# Mutations in an antibody Fv directed at CdiI

The target is the ribonuclease toxin immunity protein CdiI from Ralstonia solanacearum.

Target sequence: MKGALKMDLFDAGGFRNDLDRIVKSFFNSIYDQGRFVWALKLLVKKQGCVINEDYCLFPDVEGAADPSFHFEGVMFGGPDGEVIVSEDQYDEYLNLACERYIGLCPNDFRDVGEILKGKLV

Starting Fv, with heavy (HC) and light (LC) chains each numbered sequentially: VH: QVQLVQSGAEVKKPGSSVKVSCKASGGSFSRSAINWVRQAPGQGLEWMGGIVIVIAYKNYAQKFQGRVTITADKSTSTAYMELSSLRSEDTAVYYCARASPEDYDPGEDREVWGQGTTVTVSS VL: QSVLTQPPSASGTPGQRVTISCSGSSSNIGSGYVNWYQQLPGTAPKLLIYDDDERPSGVPDRFSGSKSGTSASLAISGLQSEDEADYYCAASRGGTFITVFGGGIKLTVL

The two are predicted to dock like this:
């Protein structure tokens, strides 16, 4: 049998620019670690998530954080760089990541749907 | 086997500062998060703050904002918590706890605690 | 302000099942994950349950966690005398920060 084809959530050859690459690399990381559904529960509640060396962070006004964590939008980062995207861009990427995930892992369709319903509240 | 060894007990006067160290051995220090938790005598656990080491991301409990500083030194695999303007109610055992943000190394413990550092604040 | 509420004590007899409760809010339990900790006298806390219902390696399967809405539960089946300890629930954010603890509950095994 041909060896199992390792499918990334987003193909590396399709990145449009550095911002696109950095954001998609985060979603690839949570997928590769088998933590996509776990991370999704946090992301829909706008809670920060770190996997390996990749991260998705939201503004945190309650901690005595460095001023660099007082930002508007959503921060994505990893070894290759860091970007801040708008909330609209974040929503678009999140929806796209979920569509790709369901395509690869259809047994999780109901779980993803229930978590996304929580986002609308 | 991952271990966290904390600095020794301290006796401090009100108004002073204390800096507790937490040295990690084994495991991947740079890919860890370190949380600081204290426990006053006969009381429950209280989260003070933490650091995600790889990105130096820090978050402090609101109660300690302005008085606590959490840092890490990757070259020595050591995290630090400094608490300033000490008061008698800061008398407690101070713990560091290491958490892995992912299951990259299945043989590592998900979370490891230091032995605790007793800080006594008395006039 | 987000506070996790636990009863101050619970008891059981060897072999029984005990359930320990933890109540929070949408800003802590409802928006993140719940961990459970066991603390024996004079020792550091030990992680017992993470991510609502996962057990670390080495924790017996008679310990189980669950979450519903803004409440969490720790169940201990087949209660043993060595289970006598303090138990804390905690909310976590991003799997890396503990953000709040419950007040703790002393479990006595009779």
């Amino acid at each position: 049998m041909k060896g199992a084809l390792k499918m990334d959530l987003f193909d590396a050859g399709g990145f449009r620019n550095d911002l696109d690459r950095i954001v998609k690399s985060f979603f690839n990381s949570i997928y590769d670690q088998g933590r996509f559904v776990w991370a999704l529960k946090l992301l829909v509640k706008k809670q920060g998530c770190v996997i390996n060396e990749d991260y998705c962070l939201f503004p945190d006004v309650e901690g005595a954080a460095d001023p660099s964590f007082h930002f508007e939008g959503v921060m994505f980062g990893g070894p290759d760089g860091e970007v801040i995207v708008s909330e609209d861009q974040y929503d678009e990427y999140l929806n796209l990541a979920c569509e790709r995930y369901i395509g690869l892992c259809p047994n999780d369709f109901r779980d993803v749907g229930e978590i996304l319903k929580g986002k609308l509240v | 086997q991952v271990q966290l060894v904390q600095s020794g007990a301290e006796v401090k006067k009100p108004g002073s500062s204390v800096k507790v160290s937490c040295k990690a051995s084994g495991g991947s220090f740079s890919r860890s998060a370190i949380n600081w938790v204290r426990q006053a005598p006969g009381q429950g656990l209280e989260w003070m703050g933490g650091i995600v080491i790889v990105i130096a991301y820090k978050n402090y409990a609101q109660k300690f904002q302005g008085r606590v500083t959490i840092t890490a030194d990757k070259s020595t695999s050591t995290a630090y918590m400094e608490l300033s303007s000490l008061r008698s109610e800061d008398t407690a055992v101070y713990y560091c706890a290491r958490a892995s943000p992912e299951d990259y190394d299945p043989g590592e413990d998900r979370e490891v605690w230091g032995q605790g550092t007793t800080v006594t604040v008395s006039s | 302000q987000s506070v996790l509420t636990q009863p101050p004590s619970a008891s059981g007899t060897p072999g029984q099942r005990v359930t320990i409760s933890c109540s929070g809010s949408s800003s802590n339990i409802g928006s993140g994950y719940v961990n459970w900790y066991q603390q024996l006298p004079g020792t550091a806390p030990k992680l017992l349950i993470y991510d609502d219902d996962e057990r670390p390696s080495g924790v017996p399967d008679r310990f189980s966690g669950s979450k519903s809405g803004t409440s969490a539960s720790l169940a201990i089946s087949g209660l043993q005398s060595e289970d006598e300890a303090d138990y804390y629930c905690a909310a976590s954010r991003g799997g890396t920060f503990i953000t709040v603890f419950g007040g703790g509950i002393k479990l006595t095994v009779l």

All structures and outcomes here are computed predictions, untested by experiment.

## HC E102T and LC S31Y

The first mutant combines HC E102T in CDR-H3 with LC S31Y in CDR-L1, and it scores above the starting design. LC Ser31 simply rests against target Lys45. Tyrosine keeps that contact, hydrogen-bonds to the Lys45 backbone, and adds packing and a backbone hydrogen bond with target Gln47. HC residue 102 trades contact with target Asn52 for Ile51. The tyrosine's longer reach is a plausible source of the gain, although the pair does not isolate it. Both mutations are carried into the baseline, the best design so far, on which the next mutant is built.

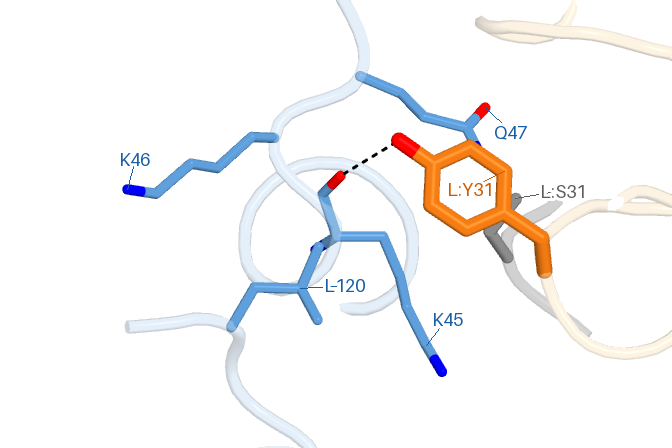
LC S31Y is shown with the old side chain gray, the new one orange, and target Lys45, Lys46, Gln47 and Leu120 blue. The close-ups each come from a single predicted structure, whose polar contacts are dashed; a bond that most other predictions lack is treated as absent in the text.

## HC T102E and LC G94R

With HC T102E and LC G94R, the modelled interaction gets much weaker. In the baseline, HC Thr102 lies against target Ile51, and LC Gly94 in CDR-L3 makes a backbone hydrogen bond to target Gln47. The mutant cannot be placed reliably, so its contacts are unknown. Arginine may crowd a turn suited to glycine, but either mutation could contribute. Neither is kept.

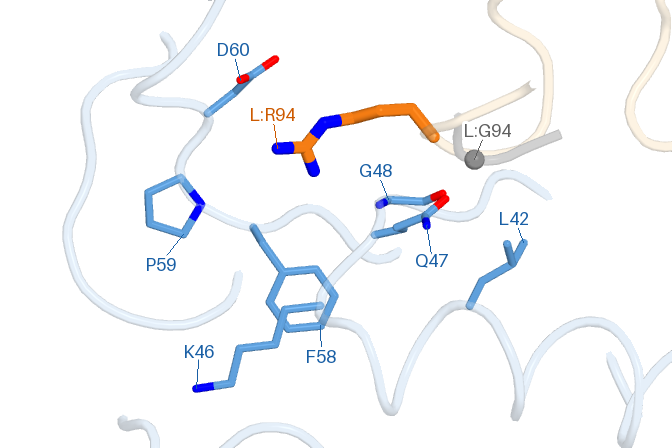
LC G94R is overlaid on the baseline pose near target Leu42, Gln47 and Asp60.

## HC Y57F and HC R110Q

Pairing HC Y57F in CDR-H2 with HC R110Q in CDR-H3 gives a mutant far inferior by the score. HC Tyr57 hydrogen-bonds to target Asp60 and packs against Asp60 and Phe69. Phenylalanine, lacking the hydroxyl, retains only Phe69. Nearby HC Asn59 also loses its hydrogen bond to Asp60 and its contact with target Gly63. HC Arg110 only grazes target Trp38, and glutamine finds no consistent partner. Disrupted bonding around Asp60 therefore seems the likelier cause, and the baseline stands.

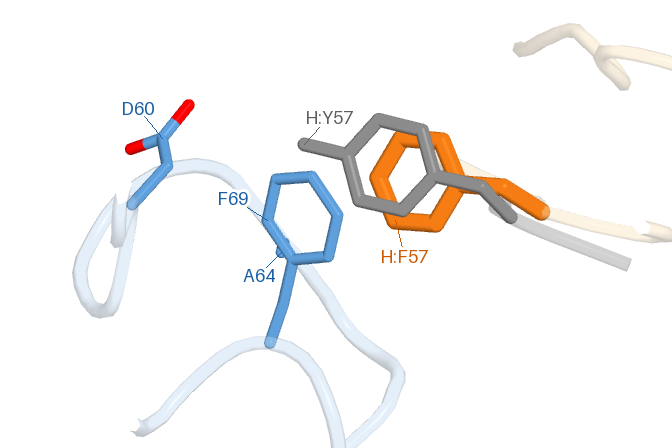
HC Y57F appears beside target Asp60, Ala64 and Phe69.

## HC K58I and HC P101L

Pairing HC K58I in CDR-H2 with HC P101L in CDR-H3 makes the modelled interaction much stronger. HC residue 58 stays peripheral: lysine brushes target Ala65, and isoleucine brushes Gly63 through Ala65. HC Pro101 packs against target Trp38, whereas Leu101 forms a backbone-to-backbone hydrogen bond with target Asn52. Elsewhere, HC Asp103 gains a salt bridge to target Arg35, while LC Arg93 loses its bridge to target Asp60.

Replacing proline frees a backbone NH and relaxes the loop, which may let it meet Asn52, though the two mutations' shares remain unresolved. Both enter the baseline.

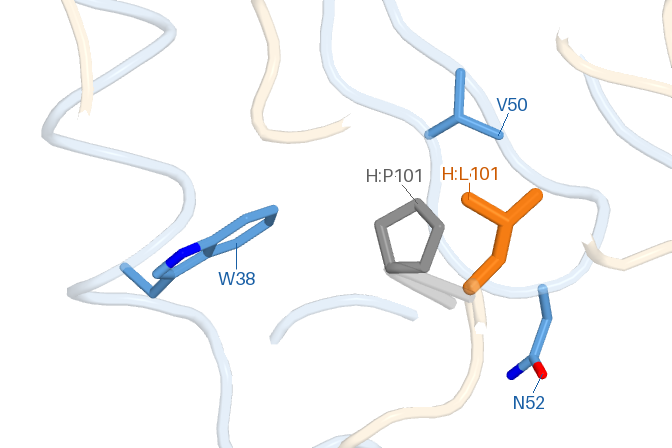
HC P101L is drawn with target Trp38, Val50 and Asn52.

## HC R31E and LC G95R

This mutant carries HC R31E in CDR-H1 and LC G95R in CDR-L3, and scores far below the baseline. HC Arg31 normally leans on target Asn52, while LC Gly95 lightly touches target Trp38, Leu42 and Gln47. No dependable complex emerges for the mutant. Glutamate might be repelled by neighbouring target Glu53, and arginine might not fit in glycine's place. Both are dropped.

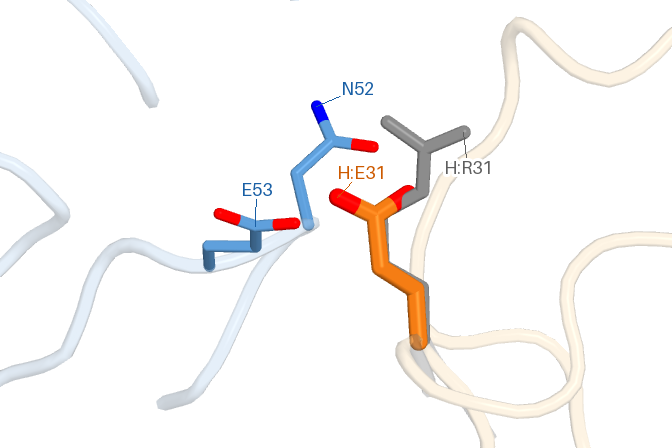
HC R31E is superimposed on the baseline pose beside target Asn52 and Glu53.

## HC I55F

HC I55F, a single mutation in CDR-H2, greatly weakens the modelled interaction. HC Ile55 packs against Tyr55 on a target strand, but with phenylalanine the binding geometry becomes uncertain. Both side chains are hydrophobic, so the difficulty probably lies in the size and shape of the ring. Isoleucine stays.

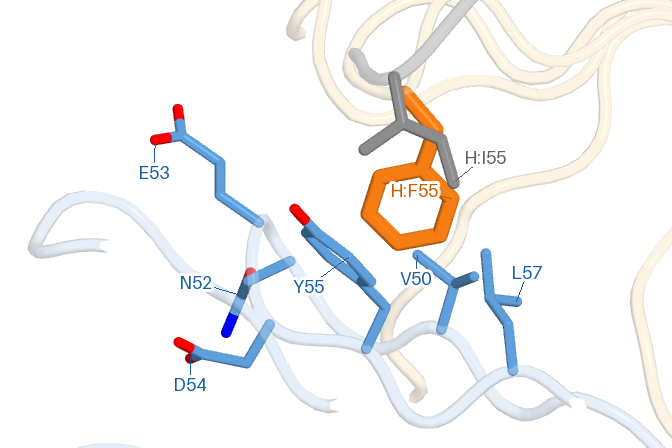
HC I55F is laid onto the baseline pose among target Val50, Glu53, Tyr55 and Leu57.

## HC R31N and LC G94Q

Together, HC R31N and LC G94Q score far below the baseline. The shorter HC Asn31 scarcely reaches target Asn52, against which arginine packs. LC Gln94 loses glycine's backbone hydrogen bond to target Gln47 and only skims Gln47, Pro59 and Asp60. HC Tyr57 also stops packing against Asp60. Since both sites lose contact, either may be responsible, and neither mutation is retained.

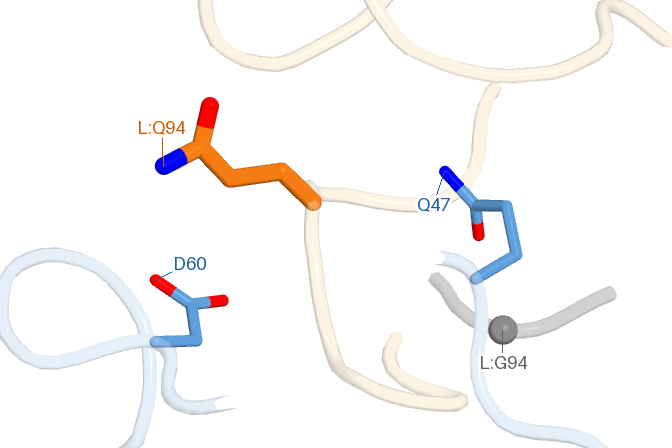
LC G94Q is shown near target Gln47 and Asp60, with the old binder overlaid on the new pose.

## HC I55Y and LC Y33W

The mutant with HC I55Y and LC Y33W is far inferior by the score. LC Tyr33 in CDR-L1 lies against Trp38, Lys41 and Leu42 of a target helix and hydrogen-bonds to the Trp38 backbone. Tryptophan is wider and lacks the hydroxyl, while HC I55Y again puts a ring where isoleucine meets target Tyr55. Poor fit at either site is plausible, but there is no trustworthy pose to confirm it. The baseline is unchanged.

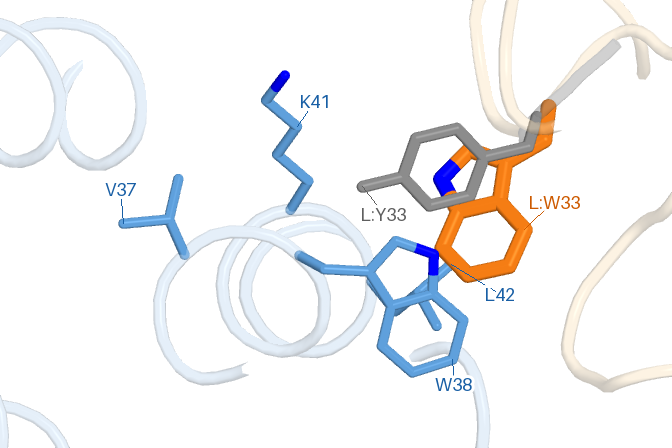
LC Y33W is placed on the baseline pose with target Val37, Trp38, Lys41 and Leu42.

## LC D51M

With LC D51M in CDR-L2, the modelled interaction becomes far weaker. LC Asp51 both touches and hydrogen-bonds to target Trp38, whereas the methionine mutant has no well-defined placement. A carboxylate is a good acceptor for the indole NH, and a largely nonpolar side chain presumably cannot stand in for it. Aspartate is kept.

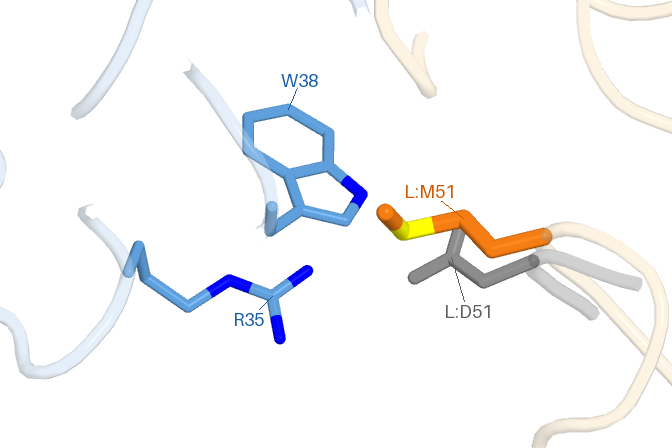
LC D51M is overlaid on the baseline pose next to target Arg35 and Trp38.

## HC V52L

HC V52L in CDR-H2 scores far below the baseline and is set aside. HC Val52 makes only glancing contact with target Val50, and the mutant's pose is uncertain, so the contacts do not explain so large a loss. Leucine's extra length may disturb the surrounding loop.

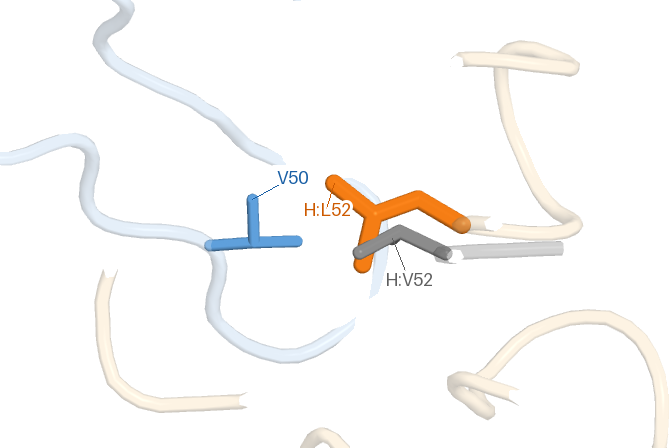
HC V52L is shown with target Val50.

## HC R31Q and HC I55W

Combining HC R31Q with HC I55W leaves the modelled interaction much weaker. The original residues pack against target Asn52 and Tyr55, respectively; their replacements cannot be located with confidence. Glutamine removes a positive charge and may contribute. Still, phenylalanine, tyrosine and tryptophan at HC position 55 all accompany large losses, suggesting little room for a ring. The baseline holds.

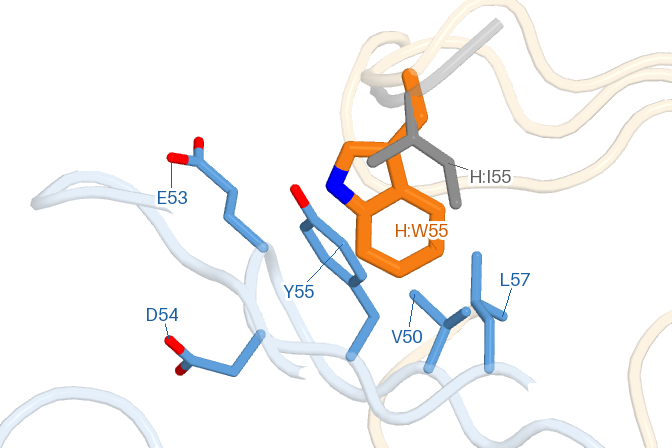
HC I55W is superimposed on the baseline pose near target Val50, Glu53, Tyr55 and Leu57.

## HC T102I and LC G95Y

A mutant bearing HC T102I and LC G95Y is inferior by the score. HC residue 102 just brushes target Asn52 in either form. LC Tyr95 replaces glycine's faint contacts with packing against target Gly48 and Leu57. In addition, HC Arg31 gains a hydrogen bond to Asn52, and HC Ile55 and Ile58 pack against target Leu57 and Ala65, respectively. These gains leave the decline unexplained, a reminder that more contact need not improve predicted binding. The pair is discarded.

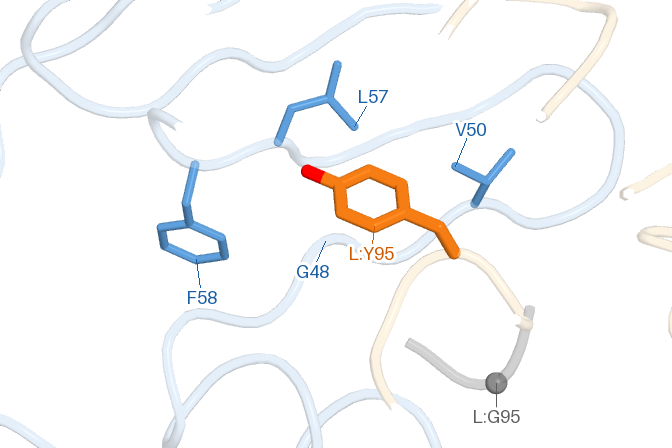
LC G95Y appears with target Gly48, Val50, Leu57 and Phe58, with the old binder laid onto the new pose.

## LC Y33R and LC D51L

LC Y33R with LC D51L scores far below the baseline. Both original residues pack against target Trp38 and hydrogen-bond to it, the tyrosine to its backbone. The mutant yields no reliable arrangement. Leucine's side chain cannot accept a hydrogen bond, and arginine would bring positive charge near target Lys41, so either could undermine this patch. Neither is adopted.

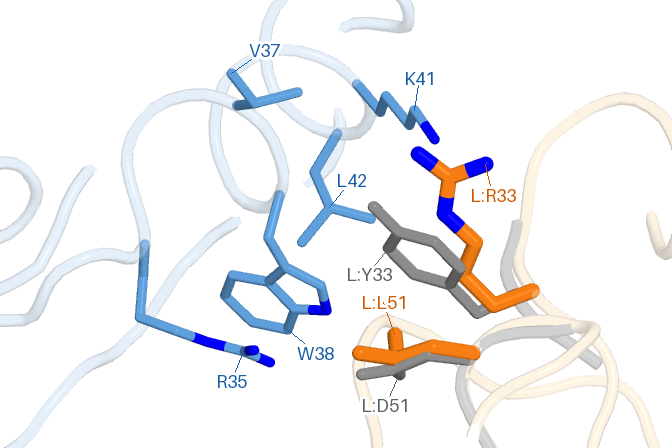
LC Y33R and LC D51L are overlaid on the baseline pose with target Arg35, Val37, Trp38, Lys41 and Leu42.

## HC T102E and LC G94F

When HC T102E accompanies LC G94F, the modelled interaction gets much weaker. HC Glu102, like threonine, touches the target only lightly. LC Phe94 packs against target Leu42 and Gly48 but forfeits the backbone hydrogen bond to Gln47. The Fv shifts: LC Arg93 regains its salt bridge to target Asp60, while HC Tyr57 and Asn59 lose their hydrogen bonds to that residue. Accommodating the ring may pull CDR-H2 out of position. The baseline remains.

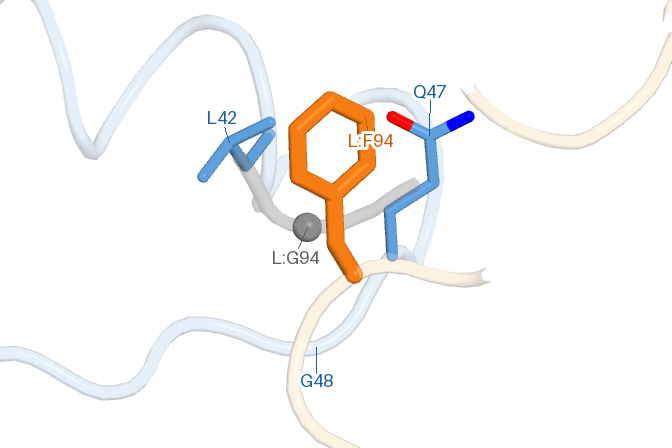
LC G94F is drawn beside target Leu42, Gln47 and Gly48.

## HC T102E

HC T102E alone is superior by the score and joins the baseline, restoring the starting residue. The glutamate only grazes target Arg35 and Asn52, so its benefit appears indirect. HC Arg31 and Asp103 gain hydrogen bonds to Asn52, including a backbone bond for Asp103, which gives up its salt bridge to Arg35.

This result implicates LC G94F in the preceding loss. It also suggests, less firmly because the backgrounds differ, that LC S31Y and LC G94R drive the outcomes of their respective pairs.

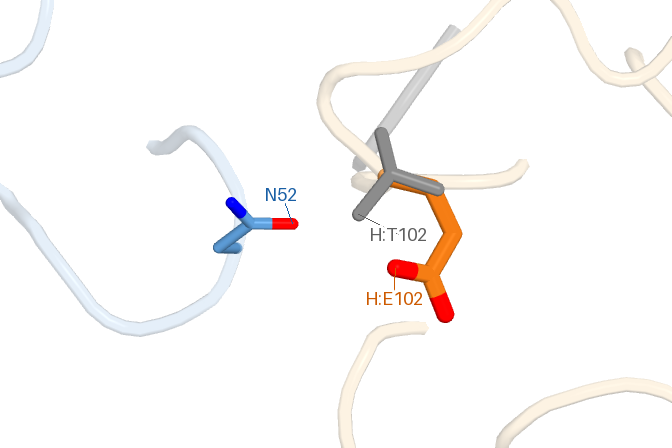
HC T102E is shown next to target Asn52.

## HC L101Y

The HC L101Y mutant scores far below the new baseline. Tyrosine preserves the backbone hydrogen bond with target Asn52 and adds packing against Val50. Across the interface, however, LC Asp51 no longer packs against target Trp38, nor LC Arg93 against target Gln47. The larger side chain may gain its local contact at the expense of the light chain's fit. Leucine is retained.

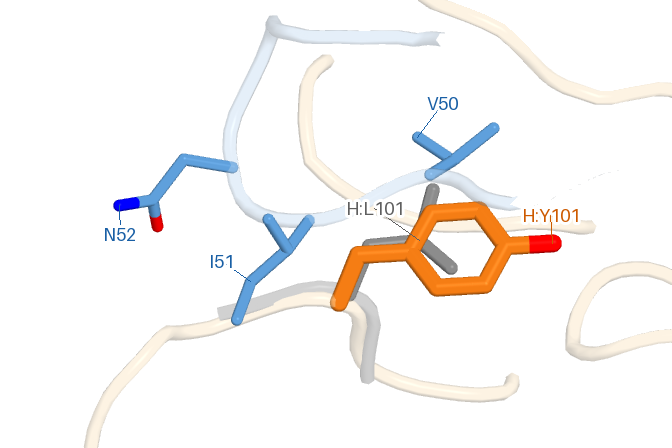
HC L101Y appears with target Val50, Ile51 and Asn52.

## HC L101I

HC L101I makes the modelled interaction far weaker. Isoleucine packs against target Val50 but loses the backbone bond with Asn52, and the Fv moves. LC Tyr31 gains a hydrogen bond to the target Lys46 backbone, and LC Arg93 a salt bridge to target Asp60. Meanwhile, HC Arg31 loses its salt bridge to target Glu53, HC Val52 its packing against Val50, and HC Tyr57 its hydrogen bond to Asp60. Branching next to the backbone may distort a loop conformation that leucine permits, and the mutation is not kept.

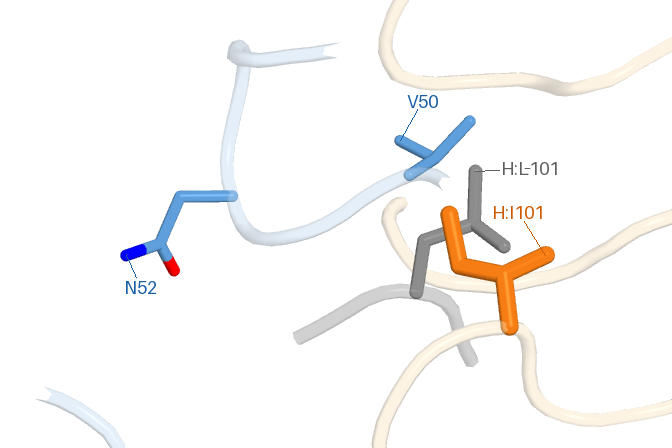
HC L101I is drawn with target Val50 and Asn52.

## The resulting design and what CdiI asks of a binder

The best design overall differs from the start by HC K58I, HC P101L and LC S31Y. It scores far above the starting Fv, and its interface is predicted with confidence.

Final sequence: VH: QVQLVQSGAEVKKPGSSVKVSCKASGGSFSRSAINWVRQAPGQGLEWMGGIVIVIAYINYAQKFQGRVTITADKSTSTAYMELSSLRSEDTAVYYCARASLEDYDPGEDREVWGQGTTVTVSS VL: QSVLTQPPSASGTPGQRVTISCSGSSSNIGYGYVNWYQQLPGTAPKLLIYDDDERPSGVPDRFSGSKSGTSASLAISGLQSEDEADYYCAASRGGTFITVFGGGIKLTVL

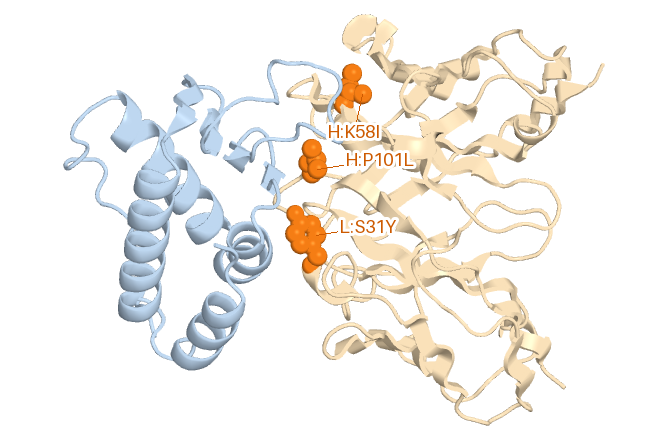
The whole final complex shows the target in pale blue, the binder in pale orange and the side chains that differ from the start as orange spheres.

On the light chain, the predictions favor side chains that combine packing with hydrogen bonding: LC Tyr33 and Asp51 around target Trp38, and LC Tyr31 at target Lys45 and Gln47. On the heavy chain, they favor the hydrogen-bond donors HC Tyr57 and Asn59 facing target Asp60, and the compact aliphatic HC Val52 and Ile55 against target Val50, Tyr55 and Leu57. Around target Asn52 and Glu53, the preferred arrangement uses a long, positive HC Arg31, a polar HC Asp103 and the backbone of HC Leu101, with HC Glu102 alongside. HC Ile58 belongs to this design too, though its own contribution is unknown.

The predictions argue against rings at HC position 55, leucine at HC position 52, tyrosine or isoleucine at HC position 101, and nonpolar replacements for LC Asp51. They also favor leaving LC Gly94 and Gly95 without side chains, although the evidence for Gly95 comes only from paired mutations. Across the series, added bulk is disfavored when it costs established hydrogen bonds or packing elsewhere.